# Side-chain substitutions in a nanobody directed at YgiN

The target is the quinol monooxygenase YgiN from Stackebrandtia: MIIVHAEVRLLPEHRDAGLRLLRELAERTRSGDRGCLEYRYHVDVDDPLRLVCVEVWTDEAALREHLAAPHMNDPRSRFSEYTDGSEQVRVYRAEPVRPEAITG

The starting nanobody, numbered sequentially along its chain, is: QVQLVESGGGLVQAGGSLRLSCAASGRTLSNYTVGWFRQAPGKEREFVAAILWSINFPYYADSVKGRFTISRDNAKNTVYLQMNSLKPEDTAVYYCAADRDFLNISTEPENYKYWGQGTQVTVSS

Backbone model:
Amino acid sequence: MIIVHAEVRLLPEHRDAGLRLLRELAERTRSGDRGCLEYRYHVDVDDPLRLVCVEVWTDEAALREHLAAPHMNDPRSRFSEYTDGSEQVRVYRAEPVRPEAITG
Amino acid sequence: QVQLVESGGGLVQAGGSLRLSCAASGRTLSNYTVGWFRQAPGKEREFVAAILWSINFPYYADSVKGRFTISRDNAKNTVYLQMNSLKPEDTAVYYCAADRDFLNISTEPENYKYWGQGTQVTVSS
């Protein structure tokens, strides 16, 4: 299982357009990308321009297919104009565990 | 602005190897996708390979998988394309391209904003 945290910060003048593009990206990813278990943008409670996408993928191959998926080619050409350049991506190999397995 | 300069092209016999370099200046590439396209005479530019810089994720066209390796050097702000087992059909002008995209790799040349001048690779039979 692969977990991805993709952090972005939108420019204030582009917030609405940026959110629209990210929503469209997330909807296409959830509906069309094999092995996508979760793909959801969250807004920082202290900074309404800052978002993190929490992604869960079945395996590395699914993430590799997503990162090069053709549906990303057209809408993506303009997204970088909507951000302040502070983007960060973190990727983790992970296993789900039950909470009681940790507290013991 | 990003400026890209390719080097390392040349003439090589089939089965040989070359390493192309793409040095970037103007900005660090930490939030960029950087890739290689090629154009043979009379053909359109085609995708070869790209790397999503932030997570060091490479992606390859099917025609070059297993023969070509893309890599990056953060300190030199440079992308490399190691081309092994070269074939005459690999003959083309190779272009380095970059676009600020940290979410995915595009295989479409229209999605890349910055382009180098190109370097010729010729593979003789």

All structures and binding effects described here are computed predictions rather than experimental measurements.

Step 1. Swapped into the starting design, which is the first template, I55→E, F102→W and L103→I are predicted to impair binding severely. In the template, I55 of CDR2 rests on target V89, while in CDR3, F102 lies against target V8, F79, E87 and V89, and L103 against target F79. The variant cannot be placed reliably. Added charge or altered shape may disrupt this largely hydrophobic patch, but the effects cannot be separated.

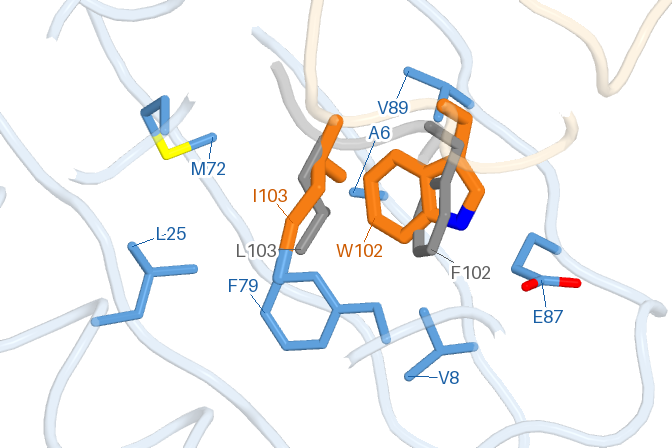
F102→W and L103→I near target V8, F79, E87 and V89, with old side chains gray, new ones orange and target residues blue. In every panel, a dashed line is a polar contact in that particular model; the text follows the consensus of the predictions, so the two can differ.

Step 2. Judged against the template, D99→K in CDR3 confers essentially no change in predicted binding. Neither side chain holds a steady contact with the target. Binder L103 gains contact with target L67 and V89, and the I105 backbone bonds to target N73, while binder R100 loses its hydrogen bond to the target T83 backbone. These shifts may offset one another, and the template stays.

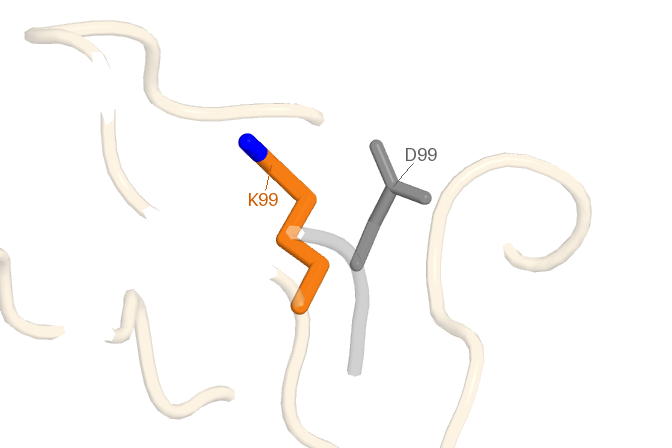
D99→K, with no target residue near enough to be drawn.

Step 3. Binding under I105→E is predicted to be impaired. This CDR3 residue forms a backbone-to-backbone hydrogen bond with target L67, and the variant has no dependable pose. Glutamate has the same backbone groups, so that contact alone does not explain the loss.

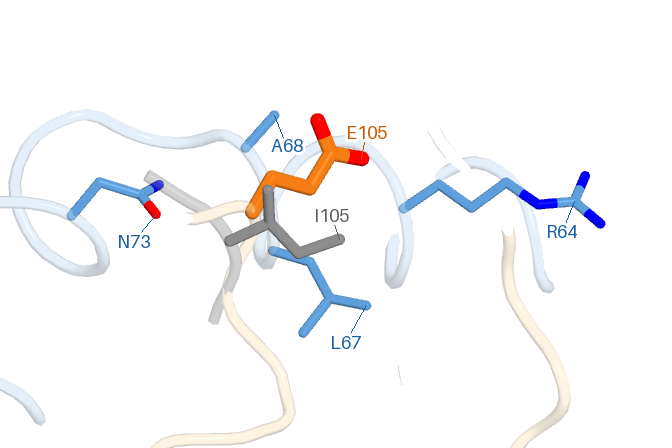
I105→E beside target R64, L67, A68 and N73.

Step 4. If the binder undergoes L52→V, I55→F and R100→Y, its complex is expected to form less readily. In CDR2, L52 meets target L67 and I55 meets target V89. R100 of CDR3 hydrogen-bonds to target S80 and T83. The variant's placement is uncertain, and no single substitution can be blamed.

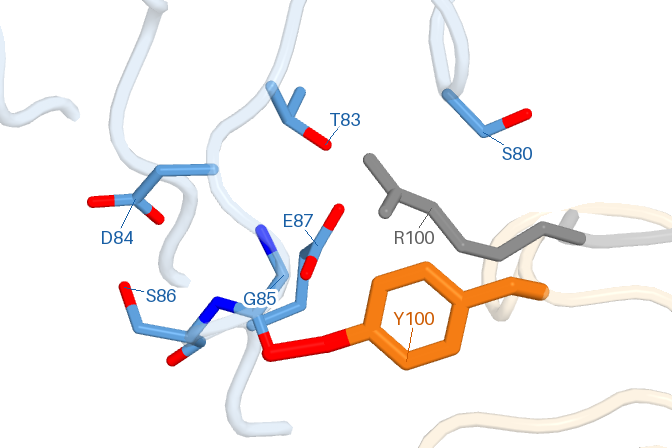
R100→Y near target S80, T83, G85 and E87.

Step 5. When N104→A is introduced into CDR3, predicted binding improves. Asparagine lies against target M72 and R76. Alanine keeps only the M72 contact, and the neighboring binder I105 gains a backbone hydrogen bond to target N73. A small nonpolar group plausibly suits the methionine and lets the loop settle closer. This variant becomes the template.

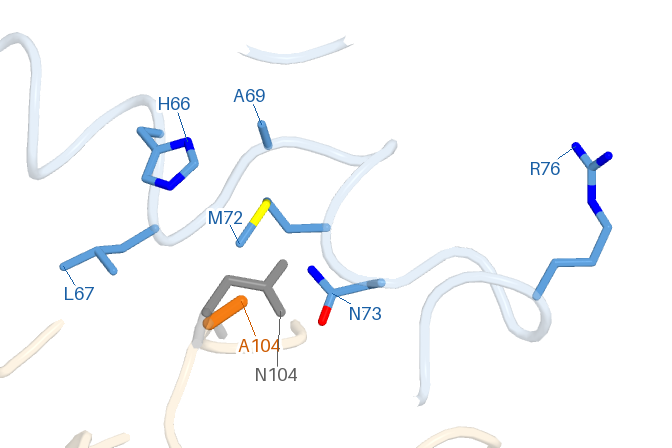
N104→A near target L67, M72, N73 and R76.

Step 6. Swapped into the new template, R100→L weakens predicted binding. Arginine reaches target S80 and the side chain and backbone of T83. Leucine is shorter and has no side-chain hydrogen-bonding group, which may be why no clear pose emerges.

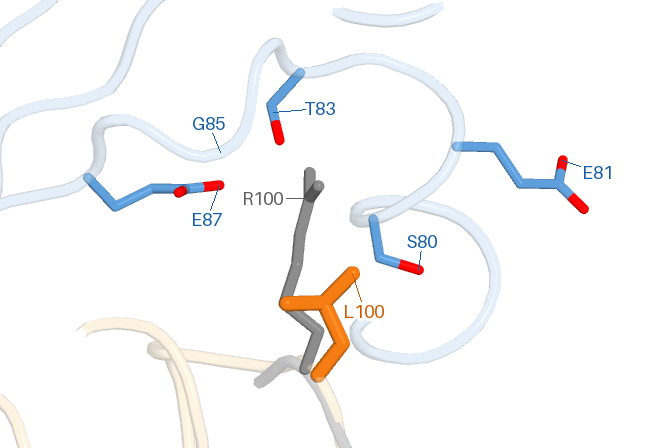
R100→L near target S80, T83 and E87.

Step 7. Judged against the template, D101→L, F102→Y and S106→A confer greatly diminished binding in the prediction. Within CDR3, D101 grazes target R78, F102 occupies the patch around target V8 and V89, and S106 sits against target N73. Two polar groups are removed and another is added, and with no reliable pose the cause remains open.

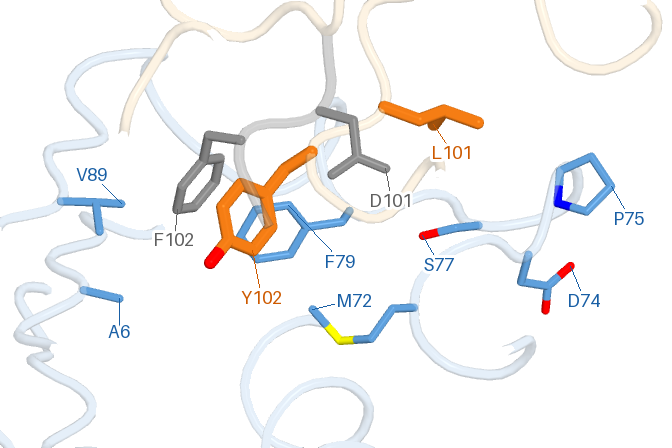
F102→Y and D101→L near target M72, P75, F79 and V89.

Step 8. Binding under L52→I, F57→L and L103→T is predicted to be severely impaired. Binder L52 only brushes target L67, but F57 of CDR2 covers target R64 and L67, and L103 meets target F79. The variant finds no convincing placement. Losing both an aromatic face and a leucine probably thins the hydrophobic contact, although neither change is isolated.

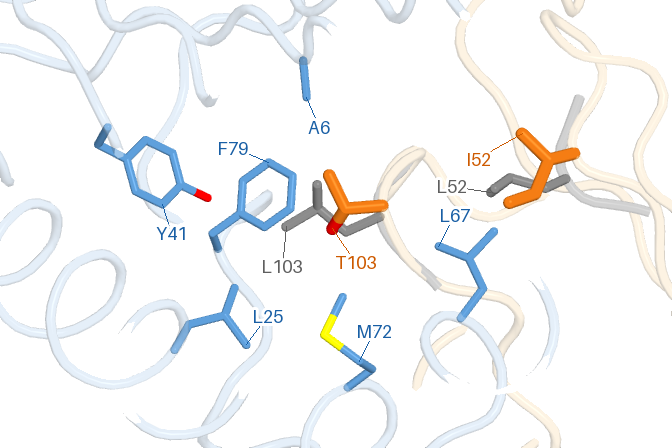
L103→T and L52→I near target L25, L67, M72 and F79.

Step 9. If the binder undergoes L52→N, S54→T and L103→R, the complex is expected to form less readily. In CDR2, L52 and S54 make marginal contact with target L67 and V89, respectively. Arginine at 103 puts a charge where leucine meets target F79, which is one possible reason the pose becomes uncertain.

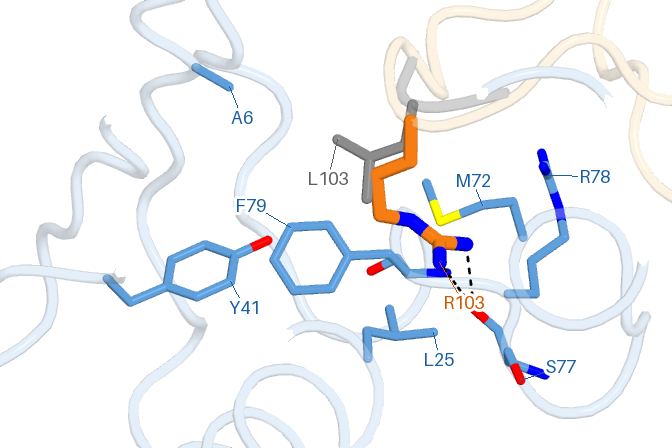
L103→R near target L25, M72, R78 and F79.

Step 10. When R100→T is introduced, predicted binding declines. The variant has no well-defined pose in which to replace the arginine's bonds to target S80 and T83. Threonine can hydrogen-bond but is short, so this result and step 6 suggest that the position needs reach as well as polarity.

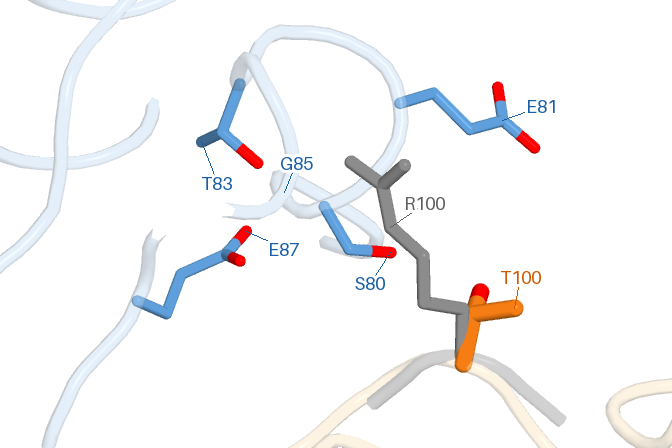
R100→T near target S80, T83 and E87.

Step 11. Swapped in together, D99→K, R100→Y and S106→D boost predicted binding. Y100 gives up the arginine's hydrogen bonds, lies against target S80 and E87, and bonds to E87, consistent with the need for a long side chain with a polar tip. D106 stays against target N73, as serine did. K99 merely skims N73, forfeiting a salt bridge that D99 makes with target R78 in this template, and binder N111 loses hydrogen bonds to target N73 and R78. The gain belongs to the combination, and all three substitutions enter the template.

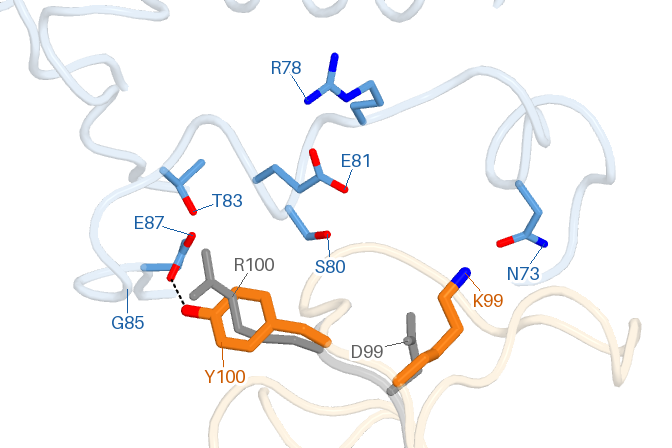
R100→Y and D99→K near target N73, R78, S80 and E87.

Step 12. Judged against this template, I55→K, Y100→S and A104→W confer much weaker predicted binding, with no trustworthy pose. Lysine brings charge to the spot where I55 meets target V89 and V91. Serine is probably too short to reach target E87, and tryptophan may crowd target M72. Any of these could contribute.

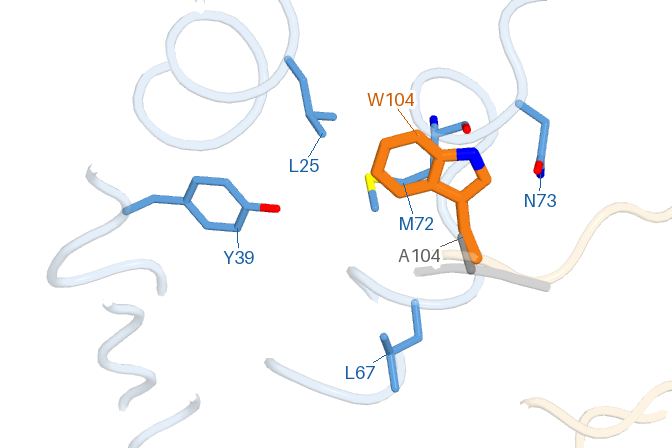
A104→W near target L67, M72 and N73, with the variant laid onto the earlier design's pose.

Step 13. Binding under F57→L, Y100→N and D106→N is predicted to be greatly impaired. The binder loses the ring that covers target R64 and L67, the ring that meets target S80 and E87, and the charge beside target N73. The variant cannot be positioned with confidence, and the losses are confounded.

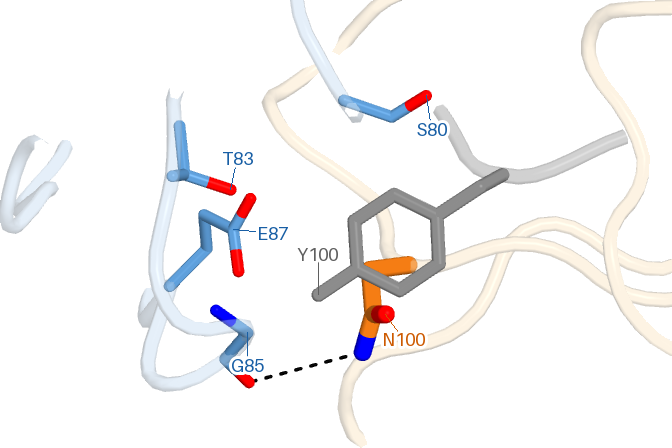
Y100→N near target S80, T83, G85 and E87.

Step 14. If the binder undergoes D106→N alone, its complex is expected to form far less readily. This substitution therefore suffices for a loss like that of step 13. The pose becomes unreliable although the side chain hardly changes shape, and aspartate's contact with target N73 does not explain why. Since earlier templates tolerate neutral serine, the charge may matter specifically in the loop as altered in step 11.

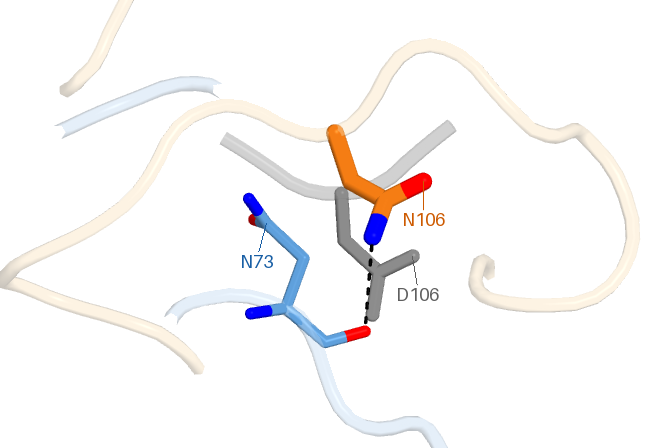
D106→N beside target N73.

Step 15. When F102→Y is introduced, predicted binding improves. The ring keeps its contacts with target E87 and V89, leaves V8 and F79, and gains Q88. A new hydrogen bond reaches the backbone of target E7, suggesting that the hydroxyl finds a partner on this strand. The same substitution was part of the loss in step 7, so a poor combination can conceal a useful change. Y102 joins the template.

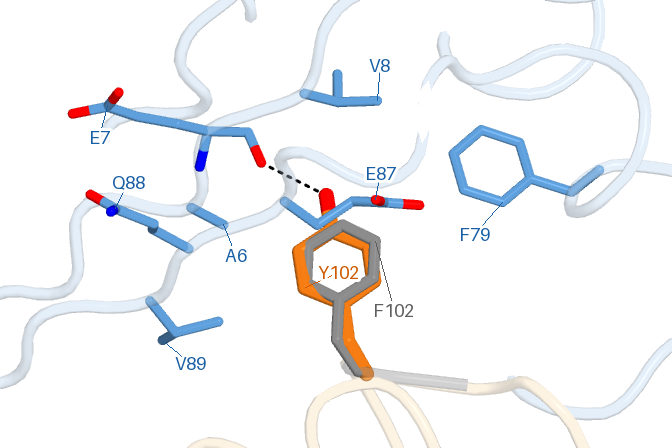
F102→Y near target E7, V8, E87, Q88 and V89.

Step 16. Swapped into the template, I55→V, Y102→F and L103→Y sharply impair predicted binding. Binder V55 still meets target V89, while F102 regains target V8 but loses Q88 and the bond to E7. L103 only lightly touches its hydrophobic surroundings, whereas Y103 presses against target V4, E55, L67, M72 and V89 and hydrogen-bonds to target E55. Binder L52 also gains contact with target L67. More contact thus need not mean better predicted binding. Reversing step 15 probably explains part of the loss, and the bulkier Y103 may add strain.

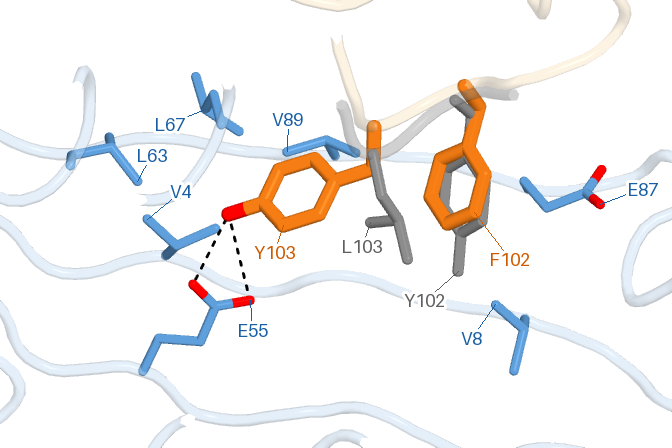
Y102→F and L103→Y near target V4, V8, E55, L67 and V89.

Step 17. Judged against the template, Y59→R confers greatly diminished predicted binding. This CDR2 tyrosine rests on A68 in a target helix, and the variant has no secure pose. A flexible, charged arginine is probably a poor replacement for a flat ring against that small nonpolar side chain.

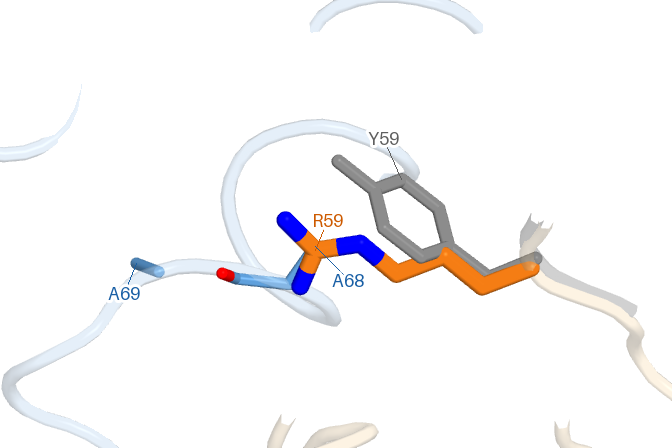
Y59→R near target A68 and A69, with the variant laid onto the earlier design's pose.

The best design is that of step 15, carrying D99→K, R100→Y, F102→Y, N104→A and S106→D. It is predicted to bind far better than the start, with moderate confidence in the modelled interface. Its sequence is: QVQLVESGGGLVQAGGSLRLSCAASGRTLSNYTVGWFRQAPGKEREFVAAILWSINFPYYADSVKGRFTISRDNAKNTVYLQMNSLKPEDTAVYYCAAKYDYLAIDTEPENYKYWGQGTQVTVSS

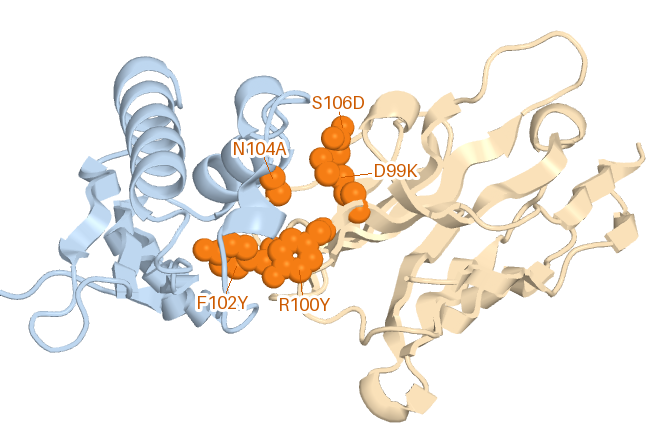
The final complex, with the target pale blue, the binder pale orange and side chains that differ from the start as orange spheres.

Against this target, the predictions favor a CDR3 with tyrosine at 102 to meet target V89 and the E7 backbone, and a long, polar-tipped residue at 100 beside target S80 and E87. They favor small alanine at 104 against target M72, and isoleucine at 105, whose backbone bonds to target L67 and N73. Aspartate at 106 and lysine at 99 both meet N73 in the final model. Outside CDR3, aromatic F57 and Y59 cover target R64, L67 and A68, I55 meets target V89, and N31 of CDR1, never varied, hydrogen-bonds to target G85 and E87.

Single substitutions argue against leucine or threonine at binder position 100, glutamate at 105, asparagine at 106 and arginine at 59. Charge at 55, bulk at 104 and replacement of L52, F57 or L103 also accompany predicted losses, but only in combinations, so those cautions are less certain.